# Fitting a minibinder to the mercuric resistance operon regulatory protein

The starting design is a 66-residue, three-helix minibinder that sits against a largely helical surface of the mercuric resistance operon regulatory protein from Gammaproteobacteria. All structures and binding effects here are computed, not measured.

Target sequence: MRKRLTIGNLAKAADVNIETIRYYQRIGLLTEPQKPAEGYRVYPEKSITRLGFIKQAKKLGFNLKEVAELLQLGDGQCGDVRARAEQKRLQINKQIKDLKKLRNTLDDLIDSCKKDADTACCPIVESLIKI

Starting design: GPEPEEEAEALEEEKDDSPEGIRRRALMALADVYYRQLQAAKRNGGDPAMIQFLQNALFEIGDVLF

The predicted pose of the binder on its target:
Amino acid sequence: MRKRLTIGNLAKAADVNIETIRYYQRIGLLTEPQKPAEGYRVYPEKSITRLGFIKQAKKLGFNLKEVAELLQLGDGQCGDVRARAEQKRLQINKQIKDLKKLRNTLDDLIDSCKKDADTACCPIVESLIKI
Amino acid sequence: GPEPEEEAEALEEEKDDSPEGIRRRALMALADVYYRQLQAAKRNGGDPAMIQFLQNALFEIGDVLF
């Protein structure tokens, strides 16, 4: 049974470096708890959920400024943030379409290289490696 | 003070003299400068455009480092 969520335990639970947590506190993405006179700062359990949201949003292509704007939605601030969320949703839909096309193209290229394995490496694959 | 798990992990990254380590230290130093300027501007009622620039720069540095 866990008694205290120190920064080290938070980092382990959220699978992020302590340095990341400290930077996120500096830029306002995460609240830093009060410093006790003695002992370690204790983080609320919702800090794990907040770090998880930040990680997942970054994996989906949001930068930290956009993540900060989305977190303000969860804090009950409407208006301009709602409009930004709607615009980002449209951008994500376009990205999903483009990624599906890329995946299908890669699937076709992979299938073509498998069929013609005796001829040598596919020239298109070599071109992609040379970026 | 009594915060050993927090400090020990931070210290190991200071020894990387590769190009990546040098770049990381330079970006962290720049972030420290911007953060100090941001806090000073907020305290002194500084130019809102400068405050926004500094905040955005800190987000961008964070995107590179983390």
């Amino acid at each position: 049974m866990r008694k205290r969520l120190t920064i080290g335990n938070l980092a382990k639970a959220a699978d992020v470096n302590i340095e990341t947590i400290r930077y996120y506190q500096r830029i306002g993405l995460l609240t830093e708890p009060q410093k006790p006179a003695e002992g370690y700062r204790v983080y609320p359990e919702k800090s794990i959920t907040r770090l998880g949201f930040i990680k997942q949003a970054k994996k989906l292509g949001f930068n930290l400024k956009e993540v900060a704007e989305l977190l303000q939605l969860g804090d009950g601030q409407c208006g301009d943030v709602r409009a930004r969320a709607e615009q980002k949703r449209l951008q994500i839909n376009k990205q999903i379409k483009d990624l599906k096309k890329l995946r299908n193209t890669l699937d076709d290229l992979i299938d073509s290289c498998k069929k013609d394995a005796d001829t040598a490496c596919c020239p298109i694959v070599e071109s992609l490696i040379k970026i | 003070g009594p915060e050993p798990e927090e400090e020990a992990e931070a210290l190991e990254e200071e020894k990387d003299d590769s190009p990546e380590g040098i770049r990381r230290r330079a970006l962290m130093a720049l972030a420290d400068v911007y953060y100090r300027q941001l806090q000073a501007a907020k305290r002194n009622g500084g130019d809102p455009a400068m405050i926004q620039f500094l905040q955005n720069a800190l987000f961008e540095i964070g995107d590179v480092l983390f």

Binder helix 1 lies along target Ile7, Ile18, Arg22 and Tyr40. Helix 2 forms salt bridges with target Glu19 and Arg26, while helix 3 rests against target Ile27, Leu64 and Lys65.

Each variant is compared with the parent, the best design so far. Residues belong to the binder unless marked as the target's.

## 1. E3I, R24Y, M28K, D63L

Problem: Do these mutations make the binder–target association less stable?

Solution: Yes, it is predicted to be far less stable. In the parent, Glu3 touches target Tyr40, Arg24 pairs with target Glu19, Met28 grazes that glutamate, and Asp63 hydrogen-bonds to the backbone of target Leu64. Losing polar partners may explain the result, but the variant cannot be placed reliably.

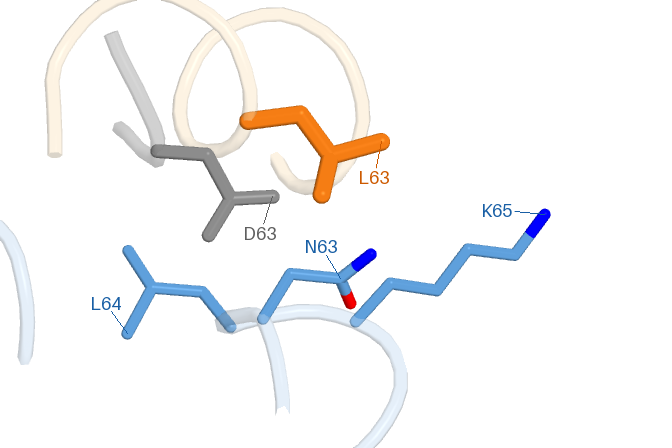
D63L beside target Asn63, Leu64 and Lys65, with the old side chain gray, the new one orange and target residues blue. The close-ups each come from a single predicted structure, whose polar contacts are dashed; some don't hold up in repeat predictions, and the text doesn't count them.

## 2. E5D, E9K, L58F, I61R

Problem: Would these mutations likely compromise the binder's hold?

Solution: Yes, the predicted hold is much weaker. The parent's Glu5 and Glu9 rest on target Tyr40 and Ile18 respectively, while Leu58 and Ile61 adjoin target Tyr23. No dependable pose emerges to show whether altered charge or added bulk is responsible.

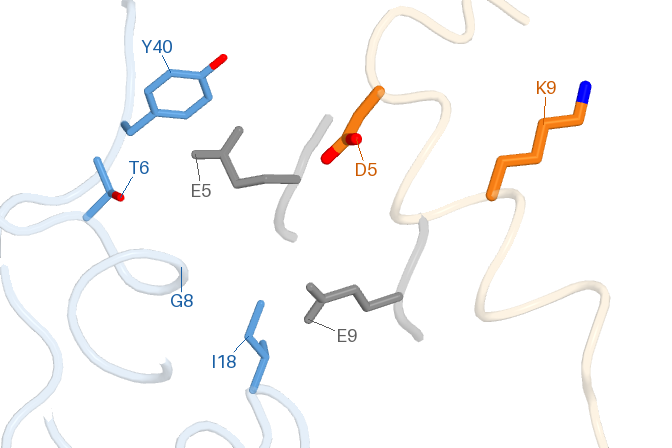
E5D and E9K overlaid on the parent's pose, near target Ile18 and Tyr40.

## 3. L11A, E13R, A49K, F59Y

Problem: Does this combination improve or worsen binding?

Solution: It improves predicted binding and becomes the parent. On helix 1, Arg13 replaces a like-charge encounter with target Glu19 by a salt bridge. On helix 3, Tyr59 keeps phenylalanine's packing against target Ile27, Leu64, Lys65 and Ala68. Positions 11 and 49 make no lasting contact, while Glu3 gains hydrogen bonds to the backbone of target Ile7 and Gly8. Relieving repulsion plausibly helps, though no mutation is isolated.

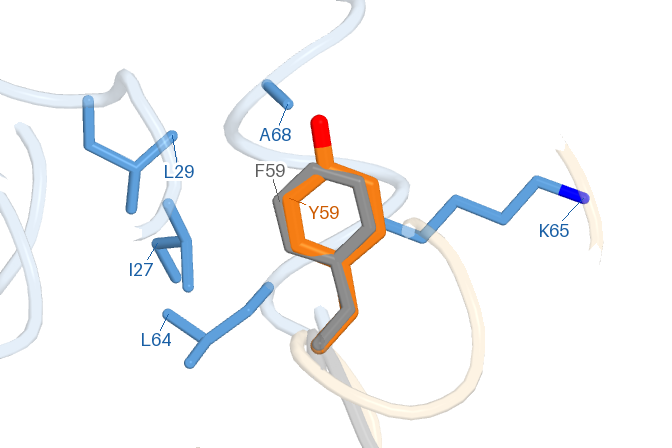
F59Y among target Ile27, Leu29, Leu64, Lys65 and Ala68.

## 4. E3Y, E9M, R13T, Q55W

Problem: Say we introduce these mutations. Gain, loss or no real change in binding?

Solution: A large predicted loss. Tyr3 stays on target Tyr40, but Glu3's hydrogen bonds disappear, as do Glu9's to the backbone of target Ile18 and Glu19. Thr13 loses the salt bridge, and Trp55 merely leans on target Ile27 where glutamine bonded to its backbone. Together, these polar losses probably outweigh the new aromatic contacts.

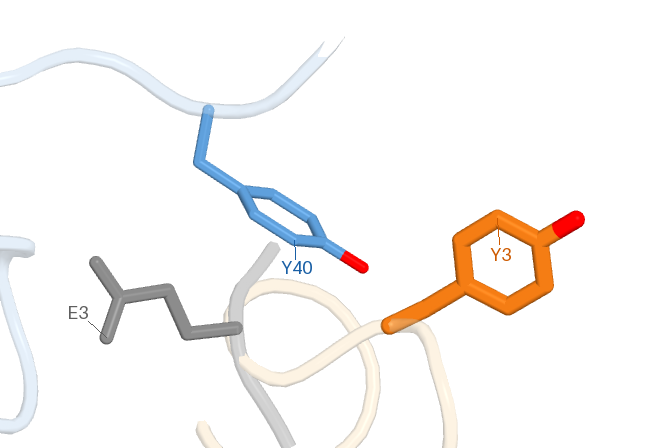
E3Y beside target Tyr40, with the parent overlaid on the variant's pose.

## 5. E20K, Q52A

Problem: Does this pair make the association less stable?

Solution: Yes, modelled stability falls. Neither position 20 in helix 2 nor position 52 in helix 3 steadily touches the target, before or after. Glu3 and Glu9 lose some contacts, but the link to these mutations is unexplained.

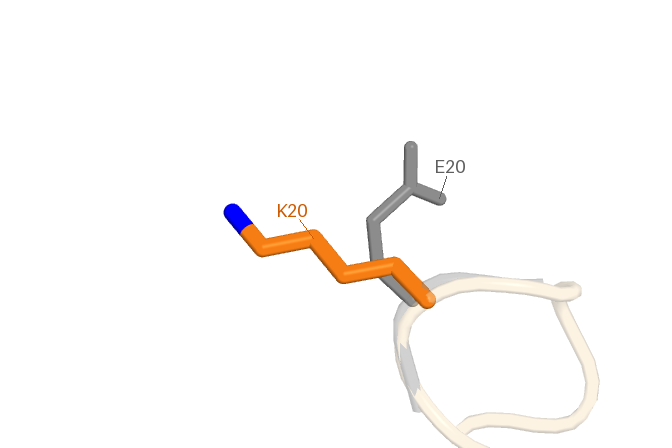
E20K, with no target residue near enough to draw.

## 6. E3D, D32S

Problem: Would these mutations likely loosen the binder's hold?

Solution: Yes, it is expected to loosen greatly, and no reliable arrangement is found. Aspartate shortens the side chain that reaches the backbone of target Ile7 and Gly8. Serine removes the helix 2 charge that pairs with target Arg26. This variant alone cannot separate the two effects.

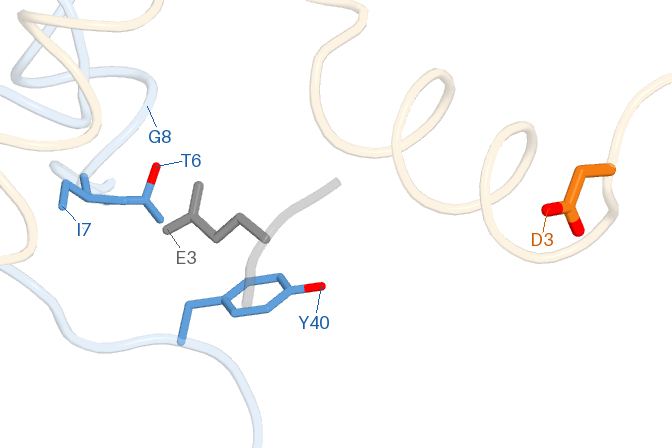
E3D overlaid on the parent's pose, near target Thr6, Ile7, Gly8 and Tyr40.

## 7. E3D, E5A

Problem: Does this pair improve or worsen binding?

Solution: Neither; the prediction looks neutral, and the parent stays. Asp3 touches target Ile7 without glutamate's hydrogen bonds, Ala5 gives up a salt bridge to target Lys12, and Pro4 settles against target Tyr40. The lost bonds seem dispensable, which points toward D32S as the likelier cause in variant 6.

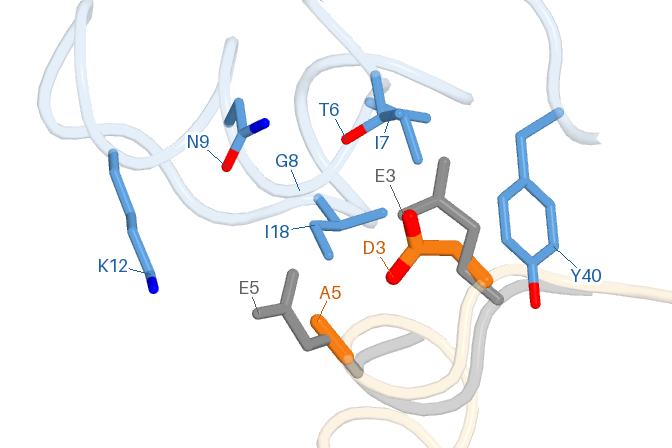
E3D and E5A near target Ile7, Gly8, Lys12, Ile18 and Tyr40.

## 8. E6D, D32E

Problem: Suppose we exchange these acids. Gain, loss or no real change?

Solution: A loss in computed binding. Asp6 and Glu32 keep the salt bridges to target Arg22 and Arg26 respectively. However, the shorter Asp6 no longer nestles against target Ile18 and Arg22, and Glu3 loses contacts, although Glu9 gains a bridge to target Arg22. Side-chain length appears to matter alongside charge.

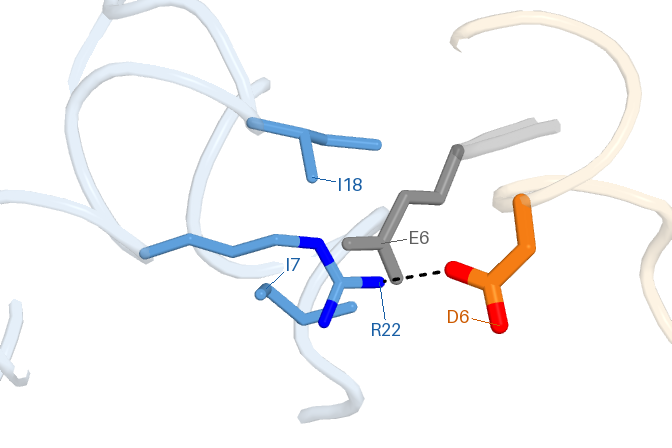
E6D beside target Ile7, Ile18 and Arg22.

## 9. R24P, Q55H

Problem: Do these mutations destabilize the association?

Solution: Yes, predicted stability drops sharply. Pro24 loses arginine's salt bridge to target Glu19, His55 loses glutamine's hydrogen bond to the backbone of target Ile27, and Glu3 also sheds contacts. Proline, which lacks a backbone amide hydrogen, may additionally disturb helix 2.

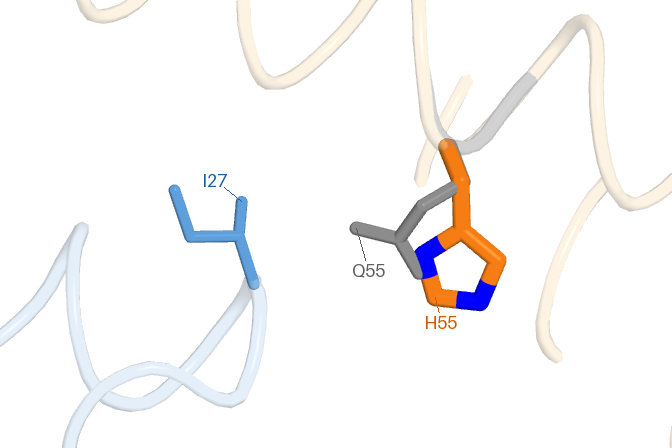
Q55H beside target Ile27.

## 10. P4I, D63Y

Problem: Would this pair likely compromise the hold on the target?

Solution: Yes, the modelled hold is far weaker, and the binder's placement is uncertain. Pro4 only brushes target Tyr40 in the parent, whereas Asp63 fits against target Asn63 and bonds to the backbone of target Leu64. A bulky tyrosine may suit that spot poorly, though P4I could contribute.

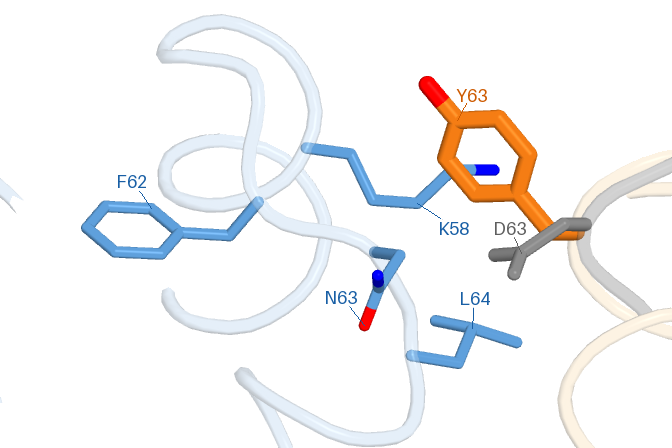
D63Y near target Lys58, Phe62, Asn63 and Leu64.

## 11. Y59W, F66L

Problem: Do these mutations improve or worsen binding?

Solution: They greatly worsen predicted binding, leaving no trustworthy pose. The parent's Tyr59 lies against target Ile27 and Leu64, and its terminal Phe66 covers target Glu19, Thr20 and Tyr23. Tryptophan may crowd the first site, while leucine may underfill the second.

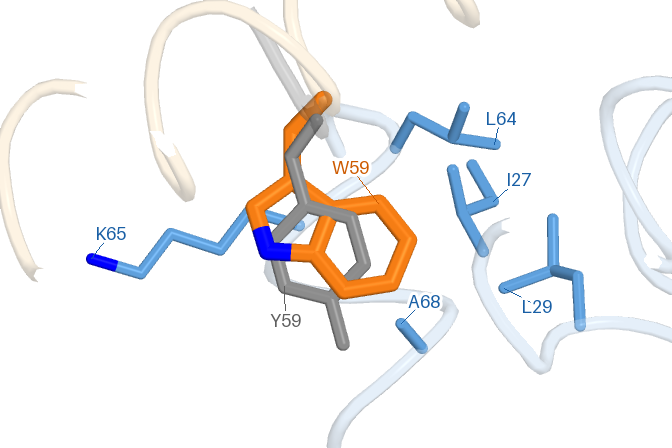
Y59W among target Ile27, Leu29, Leu64, Lys65 and Ala68.

## 12. E3F, Y59N

Problem: Say we build in this pair. Gain, loss or no real change?

Solution: A large loss is predicted. Phe3 retains contact with target Tyr40 but cannot make glutamate's hydrogen bonds. Asn59 reaches only target Leu64, leaving target Ile27, Lys65 and Ala68 behind. A small polar side chain probably covers this mostly nonpolar patch poorly.

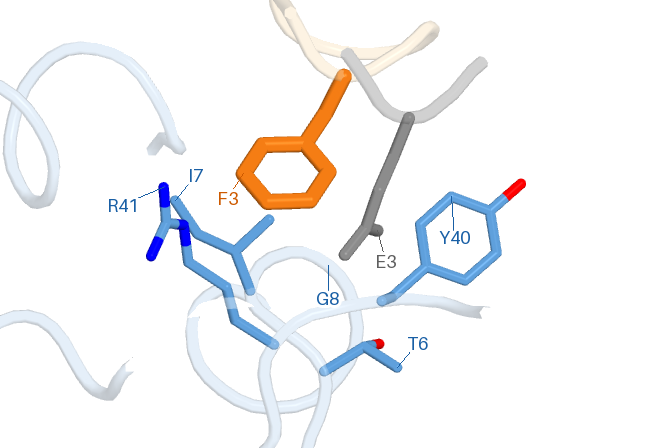
E3F near target Thr6, Ile7, Gly8, Tyr40 and Arg41.

## 13. E3K, E5Y, Y59V, D63L

Problem: Does this set make the association less stable?

Solution: Yes, the computed association is far less stable, with no credible pose. The mutations remove the Tyr59 ring and the acids that engage target Ile7, Lys12 and Leu64. Leucine's side chain cannot replace Asp63's hydrogen bond, but the blame may be shared.

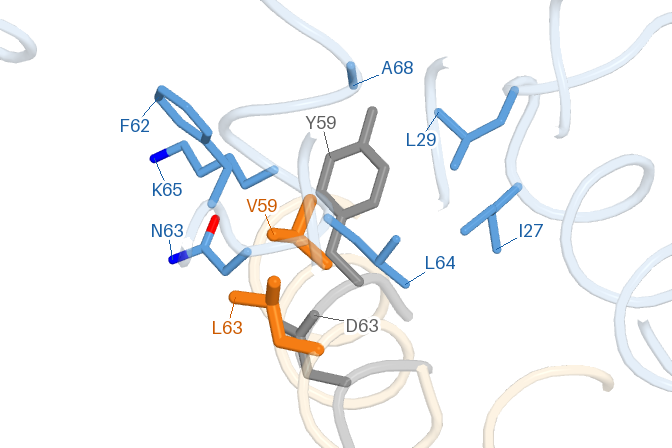
Y59V and D63L overlaid on the parent's pose, near target Ile27, Asn63, Leu64 and Lys65.

## 14. E5A, R13L, D32S, Q55M

Problem: Would these mutations likely weaken the binder's hold?

Solution: Yes, severe weakening is predicted, and the new contacts are uncertain. In the parent, Glu5, Arg13 and Asp32 pair with target Lys12, Glu19 and Arg26 respectively, and Gln55 bonds to target Ile27. Since E5A is tolerated in variant 7, the other mutations are likelier causes.

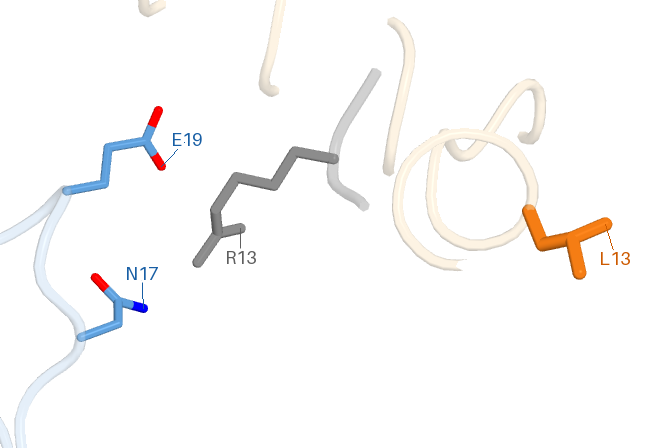
R13L overlaid on the parent's pose, near target Asn17 and Glu19.

## 15. V33T, A57K

Problem: Does this pair improve or worsen binding?

Solution: It improves modelled binding and becomes the parent. Positions 33 in helix 2 and 57 in helix 3 both turn more polar, yet neither has a lasting target contact before or after. Glu3 loses its hydrogen bonds to the target backbone, and Glu9 approaches the like charge of target Glu19. The contacts do not explain the gain.

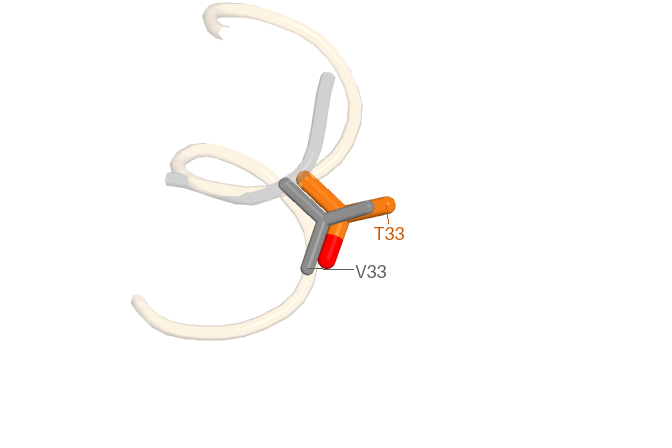
V33T, with no target residue close enough to show.

## 16. E3D, R13L

Problem: Suppose we make both mutations. Gain, loss or no real change?

Solution: No real change is predicted, so the parent stays. Asp3 leaves target Ile7 but keeps target Tyr40. Leu13 still lies against target Glu19, without arginine's salt bridge. This suggests that any benefit of E13R in variant 3 owes more to removing an acid, or to packing, than to the bridge.

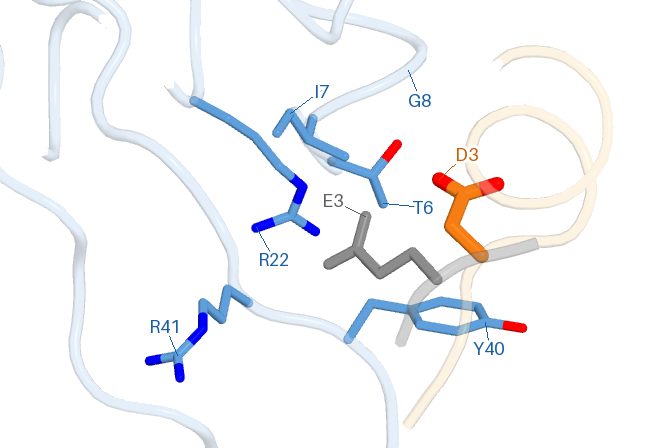
E3D near target Ile7, Gly8, Arg22 and Tyr40.

## 17. E3V, A31I

Problem: Do these mutations make the association less stable?

Solution: Yes, predicted stability declines. Val3 loses glutamate's contacts with target Ile7 and Tyr40. In helix 2, Ile31 rests on target Tyr23 as alanine does, so its extra bulk finds no new partner. Either the lost contacts or crowding could be responsible.

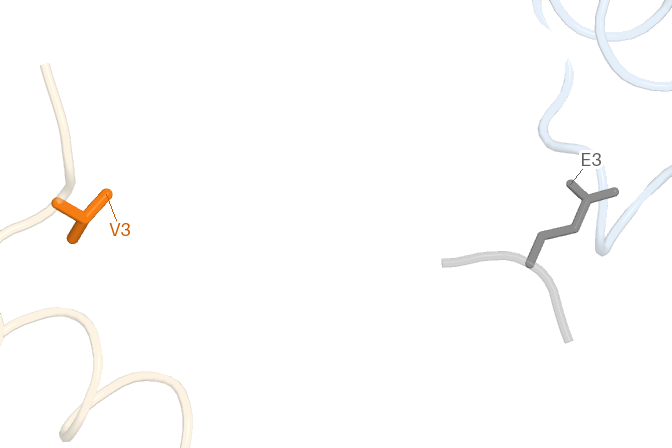
E3V, with the parent overlaid on the variant's pose and no target residue near enough to draw.

## 18. Y35D, D63W

Problem: Would this pair likely compromise the binder's hold?

Solution: Yes, the expected hold is much weaker. Asp35 keeps tyrosine's contact with target Arg26 and adds a salt bridge. Trp63 lies against target Lys58, Phe62 and Asn63 but loses aspartate's packing and hydrogen bond with target Leu64. The new contacts apparently fail to compensate for what Tyr35 and Asp63 provide.

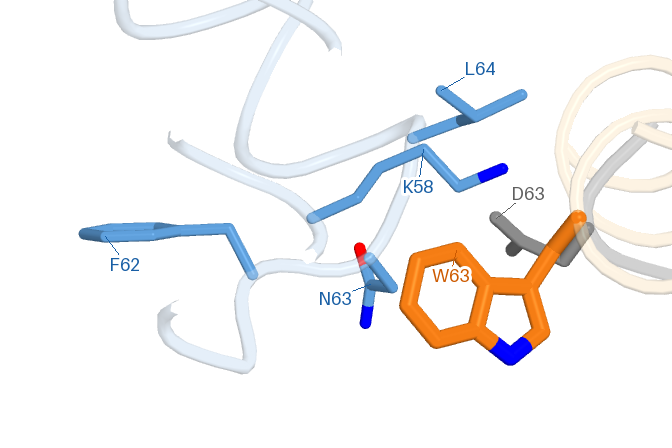
D63W near target Lys58, Phe62, Asn63 and Leu64.

## What this target wants from a binder

The best design is variant 15, which carries L11A, E13R, V33T, A49K, A57K and F59Y. Its predicted binding is far better than the starting design's, and its interface is modelled with confidence.

Final design: GPEPEEEAEAAEREKDDSPEGIRRRALMALADTYYRQLQAAKRNGGDPKMIQFLQNKLYEIGDVLF

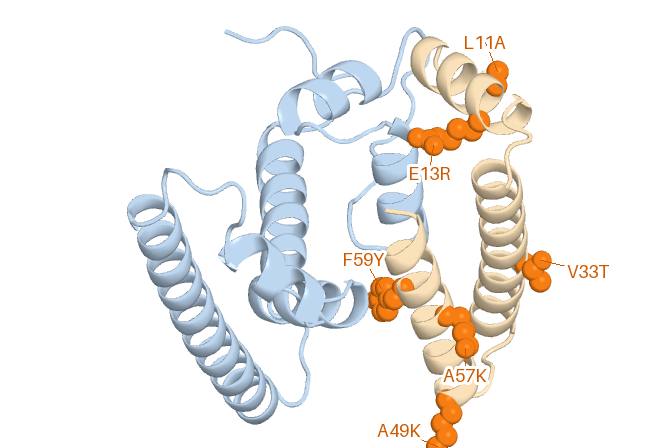
The final complex, with the target pale blue, the binder pale orange and side chains that differ from the start as orange spheres.

Because every variant combines mutations, the preferences at single positions are inferences. Along helix 3 and the tail, the predictions favor tyrosine or phenylalanine at 59 against target Ile27 and Leu64, and Phe66 against target Tyr23. They also favor Gln55 and Asp63, polar side chains that hydrogen-bond to the target's backbone.

On helices 1 and 2, they favor complementary charges: Glu6 for target Arg22, Arg24 for target Glu19 and Asp32 for target Arg26. Glu9 bonds to the target's backbone, while Ala31 and Tyr35 supply packing. Position 13 accepts arginine or leucine, position 3 either acid, and position 5 glutamate or alanine. Thr33 and Lys57 are favored together, for reasons the interface does not reveal.

The predictions argue against an acid at 13, serine at 32, proline at 24, a much smaller or larger side chain at 59, and hydrophobic replacements at 3, 55 or 63.